# A helical minibinder against a DUF1844 domain-containing protein

The surface this binder covers is mostly helical, with alanine, isoleucine, leucine and phenylalanine side chains set among glutamines and charged residues. It belongs to a DUF1844 domain-containing protein from an Ignavibacteria bacterium, and the 63-residue minibinder lays two helices across it.

Target sequence: MTEMAEKKIHQAMFLQLILQYQTTAMIGMGKIKNPMTDKIEREMDHAKFSIDMLDMLKSKTNGNLESDEEKFLDQILRDLKLNYVEESGKDKTSSKSENDKTETKSADFEGEKSAE

Starting binder: MSSSSKKIRLSQLKKAKKLVKDAIKDLREIKKDDPSPDIEILEILLEQYLDKIERWEKAFKNR

Backbone model:
């Protein structure tokens, strides 16, 4: 196996790893079906763990990624973190409202929506 | 979600899709000269994720 081929295989491995954790995070946040049960389910701790794994990966690879790889990981992390914060707002144990869960904003994360 | 945010997310999905497609292409070329079960498995996994990205892209585009 050539050094060029090995590098391309390692890049493919890197992408697969990121996509695996992205998918797991999305399943945990209820954005896609759990393939084991064929249902939309929510396990926010699993989503958090997957995002933390990608955060760790970014930290460990800092300064060692190609530009496209870095942008890919950064964009996925940013999107997952925004989704996680939004979904966590829905998950507050105090049921922040029972008029309409989609409209209530009395949560402690009011400022997190300023990105719009 | 604002129209601007939706456009940015679709652009991100398109870039992610291209990078994954290029990696699959590279694995297929490598496999011709250096076949291994690990390379084949990796190719299959990336193809599965490419399918998920494409379904995700359609969902965002329609919503």
């Amino acid at each position: 196996m050539t050094e060029m081929a090995e590098k391309k295989i390692h890049q493919a491995m890197f992408l697969q790893l990121i996509l695996q954790y992205q998918t797991t995070a999305m399943i945990g946040m209820g954005k896609i079906k759990n393939p084991m049960t064929d249902k939309i389910e929510r396990e926010m701790d699993h989503a958090k763990f997957s995002i933390d794994m990608l955060d760790m990966l970014k930290s460990k690879t800092n300064g060692n990624l190609e530009s496209d790889e870095e942008k890919f990981l950064d964009q996925i992390l940013r999107d997952l973190k925004l989704n996680y914060v939004e979904e966590s707002g829905k998950d507050k144990t105090s049921s922040k409202s029972e008029n309409d869960k989609t409209e209530t904003k009395s949560a402690d994360f009011e400022g997190e929506k300023s990105a719009e | 979600m604002s129209s601007s945010s939706k456009k940015i997310r679709l652009s991100q999905l398109k870039k992610a899709k291209k990078l994954v497609k290029d990696a699959i292409k590279d694995l297929r070329e490598i496999k011709k000269d250096d076949p291994s079960p690990d390379i084949e498995i990796l190719e299959i996994l990336l193809e599965q994720y490419l399918d998920k990205i494409e379904r995700w892209e359609k969902a965002f585009k329609n919503r």

The structures are predicted, and every statement about binding is inferred from them rather than measured. All changes are made in the binder, and each variant is compared with the baseline, the best design up to that point.

## Ser5→Arg

Ser5, early in helix 1, has no consistent contact with the target. With arginine here, the design ranks about the same. The longer side chain finds no lasting partner either, and the baseline stays.

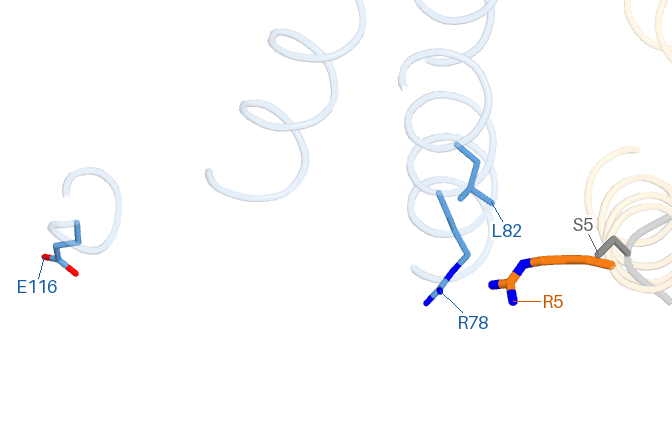
Ser5→Arg, with the old side chain in gray, the new one in orange, and target Arg78, Leu82 and Glu116 in blue. The close-ups each come from a single predicted structure, whose polar contacts are dashed; the text counts only contacts that most of the models share.

## Lys52→Ala

Lys52 on helix 2 just grazes target Thr23. Predicted affinity is essentially unchanged, so lysine stays. Alanine makes no consistent contact, suggesting that the original touch contributes little.

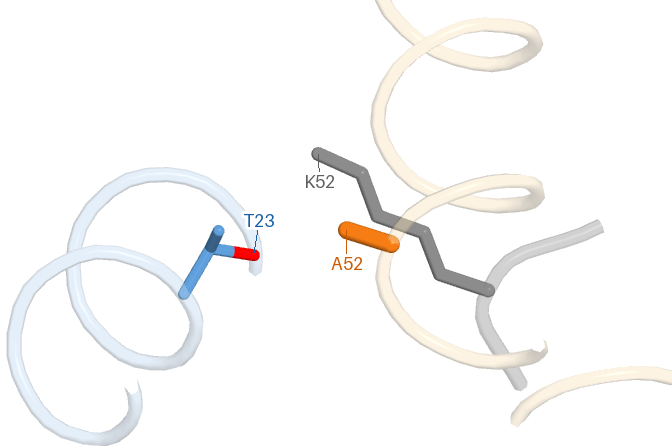
Lys52→Ala beside target Thr23.

## Ser5→Gly/Val20→Gly

Ser5 has no regular partner, while Val20, further along helix 1, lightly brushes target Leu15 and Leu19. The variant ranks far worse and cannot be placed reliably on the target. Glycine may destabilize the helix, and losing valine may leave a gap, but the two changes are not tested separately.

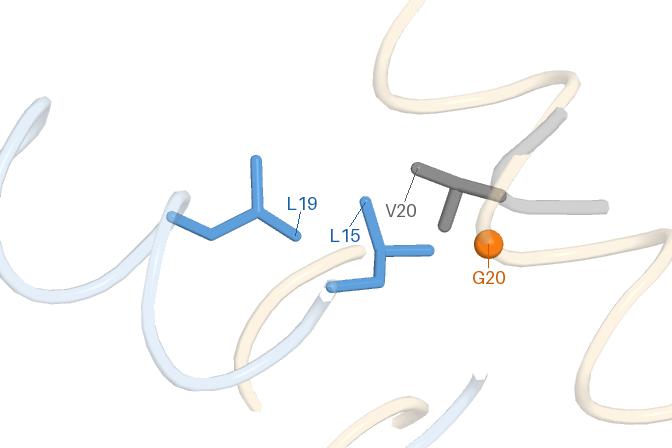
Val20→Gly with target Leu15 and Leu19.

## Leu42→Phe

Leu42 on helix 2 rests against target Ala12, Met13 and Gln16. Phenylalanine is predicted to impair binding severely, and no convincing binding arrangement emerges. The site probably fits leucine too closely to accept a rigid ring, even a hydrophobic one.

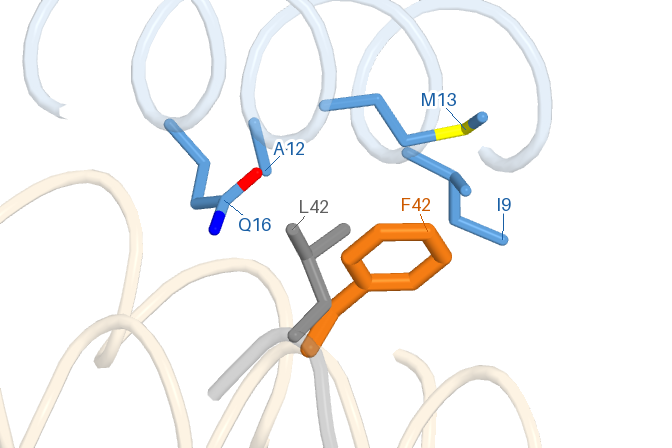
Leu42→Phe among target Ile9, Ala12, Met13 and Gln16.

## Tyr49→Gln

Tyr49 on helix 2 lies against target Leu19 and Gln20. Predicted affinity increases greatly, and this variant becomes the baseline.

Gln49 sits against target Gln16 and Leu19. Elsewhere, binder Val20 settles onto target Leu15, and binder Leu19 leaves target Asp68. A slimmer, flexible amide plausibly suits this glutamine-rich patch, where it can both donate and accept hydrogen bonds.

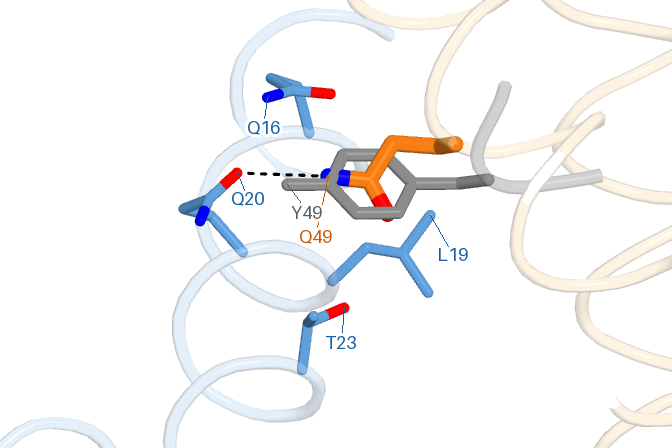
Tyr49→Gln with target Gln16, Leu19, Gln20 and Thr23.

## Arg9→Tyr/Asp26→Leu

In the new baseline, Arg9 on helix 1 hydrogen-bonds to target Asn83 and lies near the like-charged target Lys31. Asp26, on the same helix, leans on target Lys8 and forms a salt bridge with it. Together the changes rank far lower.

The binder shifts. Tyr9 meets target Gln22, Met26 and Ile32 and hydrogen-bonds to target Thr23, while Leu26 contacts target Ala5 and Lys8. Other contacts form too, but binder Ala16 and Leu19 lose target Phe72, and binder Val20 loses target Leu15. The gains apparently cannot make up for the displaced packing and missing salt bridge.

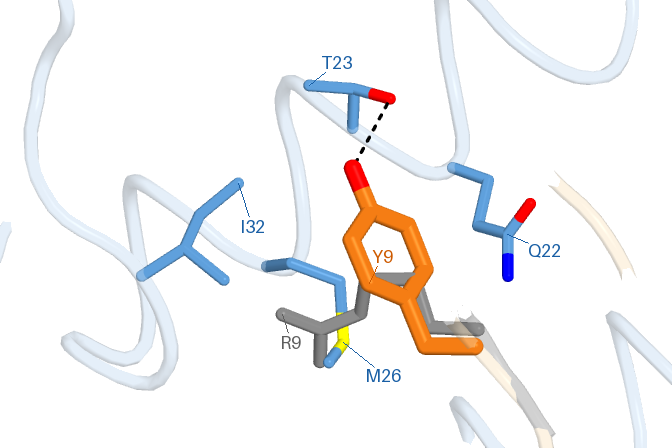
Arg9→Tyr, with the old binder laid onto the new pose, near target Gln22, Thr23, Met26 and Ile32.

## Ala23→Trp

Ala23 on helix 1 sits directly against target Ala12. Predicted affinity decreases sharply with tryptophan, and the binder has no well-defined position. Facing alanines let helices approach closely, which likely leaves no room for an indole.

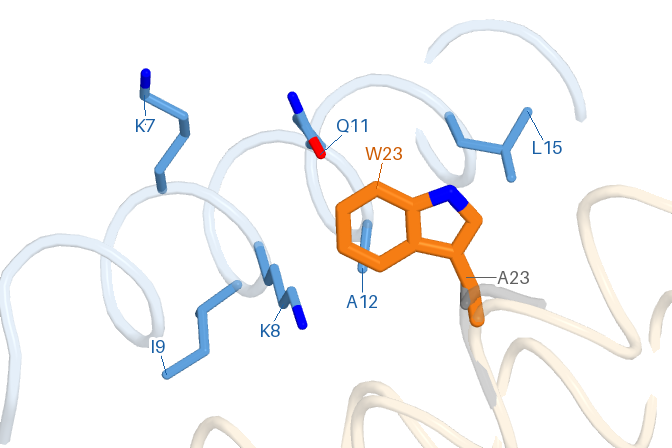
Ala23→Trp, laid onto the earlier design's pose, with target Lys7, Lys8, Ile9, Gln11, Ala12 and Leu15.

## Gln12→Tyr/Leu42→Lys

Gln12 on helix 1 skims target Phe72, Gln75 and Ile76, and Leu42 nestles against target Ala12, Met13 and Gln16. This variant ranks much worse, with its placement left uncertain. Burying a charge in the leucine's site is a plausible cause, though tyrosine's bulk may also contribute.

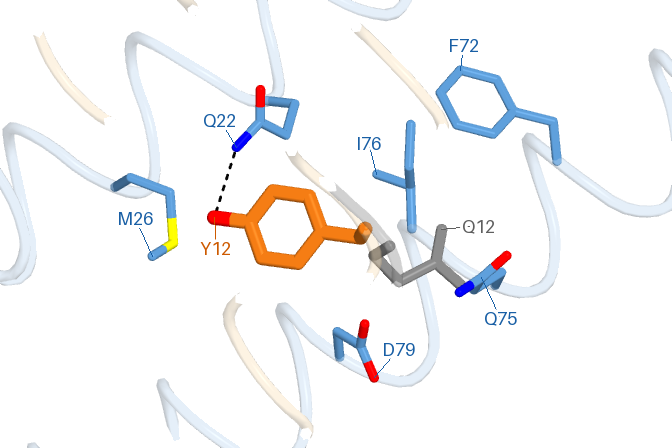
Gln12→Tyr with target Gln22, Met26, Phe72, Gln75, Ile76 and Asp79.

## Ile39→Phe/Leu45→Thr

On helix 2, Ile39 contacts target Ile9 and Leu45 contacts target Gln16. The pair is predicted to impair binding greatly.

Both new residues keep those partners, yet binder Val20 loses target Leu15 and binder Leu27 loses target Ile9. The ring may crowd its neighbors, and threonine favors helices less than leucine does, so either could be responsible.

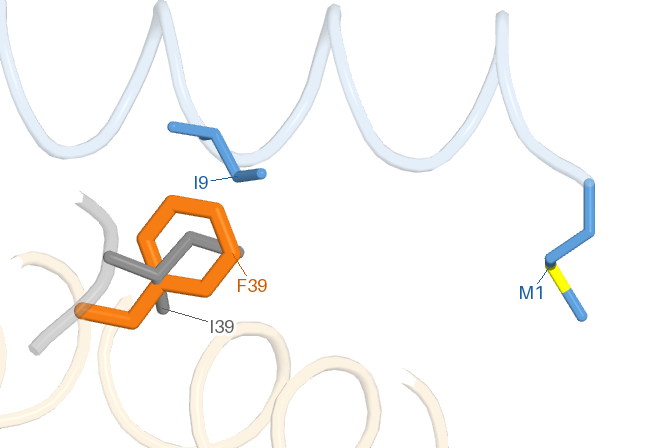
Ile39→Phe with target Met1 and Ile9.

## Ile30→Tyr

Ile30, late in helix 1, covers target Ala5 and Ile9. The tyrosine variant ranks far lower and yields no dependable complex. This small nonpolar patch seems better matched to a compact aliphatic group than to a long ring with a polar tip.

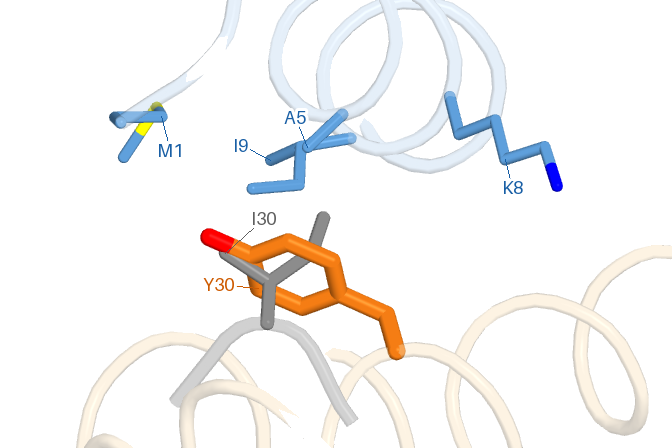
Ile30→Tyr near target Met1, Ala5, Lys8 and Ile9.

## Asp26→Arg

Asp26 makes the salt bridge to target Lys8. When its charge is reversed, predicted affinity decreases steeply, and the binder's position becomes uncertain. Attraction presumably turns into repulsion. The earlier variant carrying leucine here also fits a need for the acid, although it included a second change.

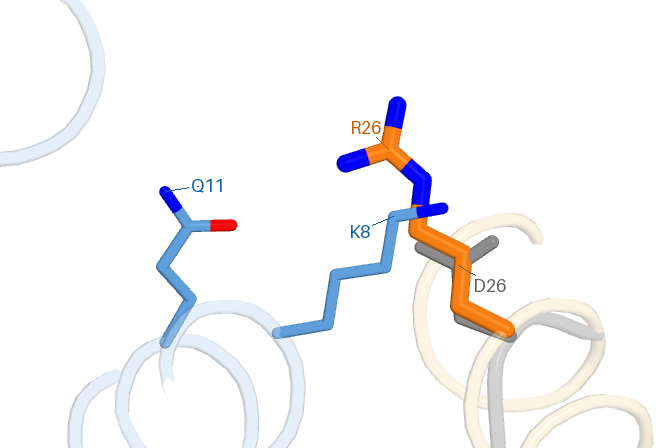
Asp26→Arg, laid onto the earlier design's pose, with target Lys8 and Gln11.

## Gln12→Leu/Phe60→Tyr

Gln12 makes only glancing contact with target Phe72, Gln75 and Ile76, and Phe60, late in helix 2, has no consistent target partner. The variant ranks better, and both changes enter the baseline.

Leu12 now fits against target Phe72, Gln75, Ile76 and Asp79, whereas Tyr60 only brushes target Met26. Fuller hydrophobic packing by leucine is an attractive explanation, but neither change is tested alone, so the gain belongs to the pair.

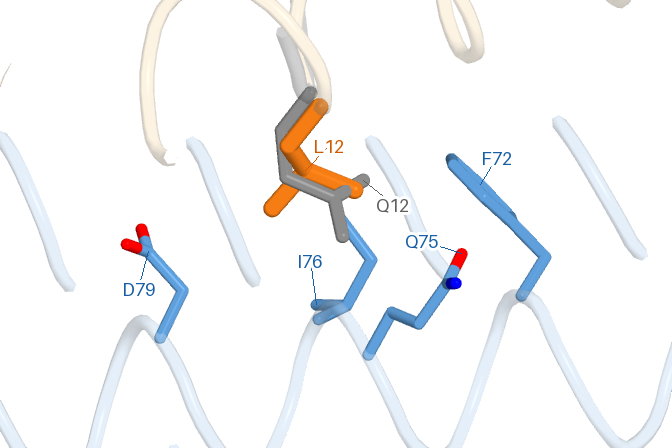
Gln12→Leu with target Phe72, Gln75, Ile76 and Asp79.

## Arg9→Lys

Arg9 now lies against target Asp79 and forms a salt bridge with it. Lysine leaves the ranking about level and is not carried forward. It keeps the bridge and hydrogen-bonds to target Asn83, so either positive side chain appears to serve.

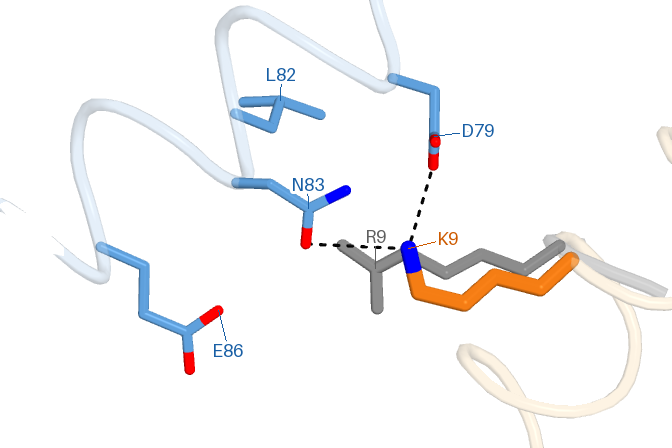
Arg9→Lys near target Asp79, Leu82, Asn83 and Glu86.

## Ala16→Tyr/Leu46→Ala

Ala16 on helix 1 touches target Phe72, and Leu46 on helix 2 touches target Gln16. A large decrease in predicted affinity follows, with no reliable placement of the binder. Tyrosine may collide with the target's ring, alanine may leave a cavity, or both may happen.

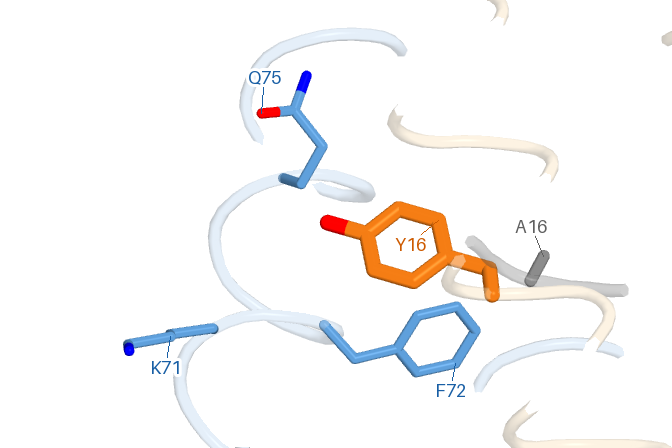
Ala16→Tyr with target Lys71, Phe72 and Gln75.

## Lys52→His

In this baseline, Lys52 rests on target Thr23. Histidine makes no appreciable difference to predicted binding, so lysine remains.

His52 keeps that contact, while binder Gln49 moves its hydrogen bond from target Gln16 to target Thr23. Together with the alanine result, this suggests a tolerant position.

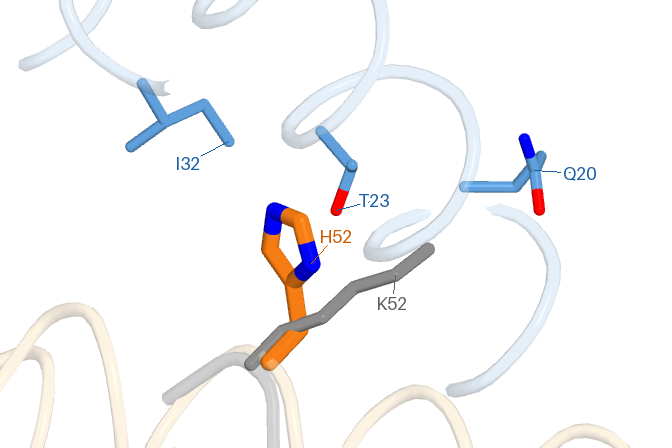
Lys52→His with target Gln20, Thr23 and Ile32.

## Trp56→Ile

Trp56 on helix 2 spreads over target Gln22, Thr23, Met26 and Ile32. Isoleucine is predicted to improve binding and joins the baseline.

Ile56 retains only target Met26 and Ile32, but binder Lys52 now reaches target Ile32, and binder Ile53 meets target Leu19. Binder Gln49 trades its hydrogen bond to target Gln16 for one to target Thr23, and binder Val20 loses target Leu15. The smaller side chain probably lets this stretch of helix seat more snugly. The hydrogen-bond switch alone is an unlikely explanation, since it also occurs with Lys52→His.

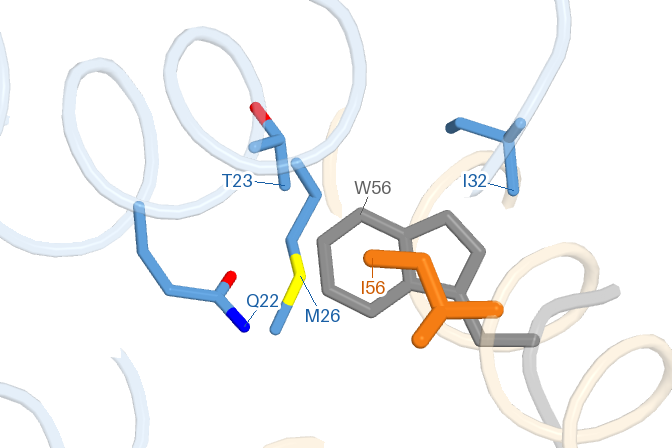
Trp56→Ile with target Gln22, Thr23, Met26 and Ile32.

## Gln12→Leu/Tyr49→Gln/Trp56→Ile/Phe60→Tyr

The best design overall carries these four changes. It ranks far higher than the starting binder, and its interface is predicted with confidence.

Final binder: MSSSSKKIRLSLLKKAKKLVKDAIKDLREIKKDDPSPDIEILEILLEQQLDKIERIEKAYKNR

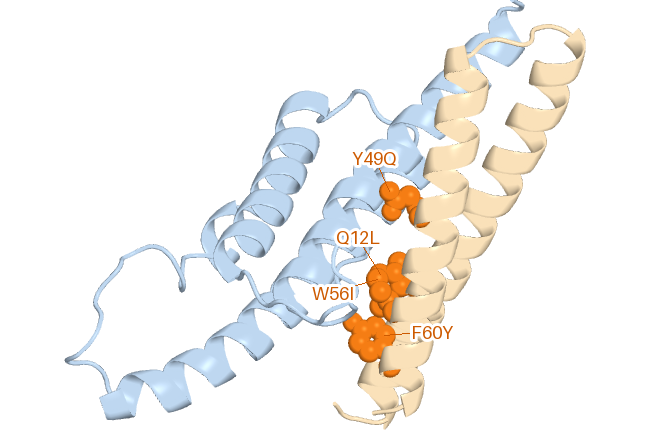
The final complex, with the target in pale blue, the binder in pale orange, and side chains that differ from the start as orange spheres.

## What this target wants from a binder

The predictions favor a closely fitted aliphatic face. Binder Ala23, Leu27, Ile30, Ile39, Leu42, Leu45 and Leu46 cover the target helix from Ala5 to Gln16, while binder Leu12, Ala16 and Leu19 gather around target Phe72. Aromatic replacements at binder positions 23, 30 and 42 are each strongly disfavored. Those at 9, 12, 16 and 39 also rank poorly, though only tested alongside another change, as does the pair of glycines in helix 1.

Complementary charges flank this face. The models favor an acid at binder position 26, opposite target Lys8, and accept arginine or lysine at position 9, opposite target Asp79. A positive charge at 26 is predicted to be very costly.

Along helix 2, the predictions prefer smaller side chains to the original rings at 49 and 56. Binder Gln49 ends up hydrogen-bonded to target Gln20 and Thr23, and binder Ile56 fits against target Met26 and Ile32. Binder Tyr60 hydrogen-bonds to target Asn83 in the final model, although its own contribution is unresolved. Binder positions 5 and 52 look tolerant of the single changes tried, with little predicted gain from either.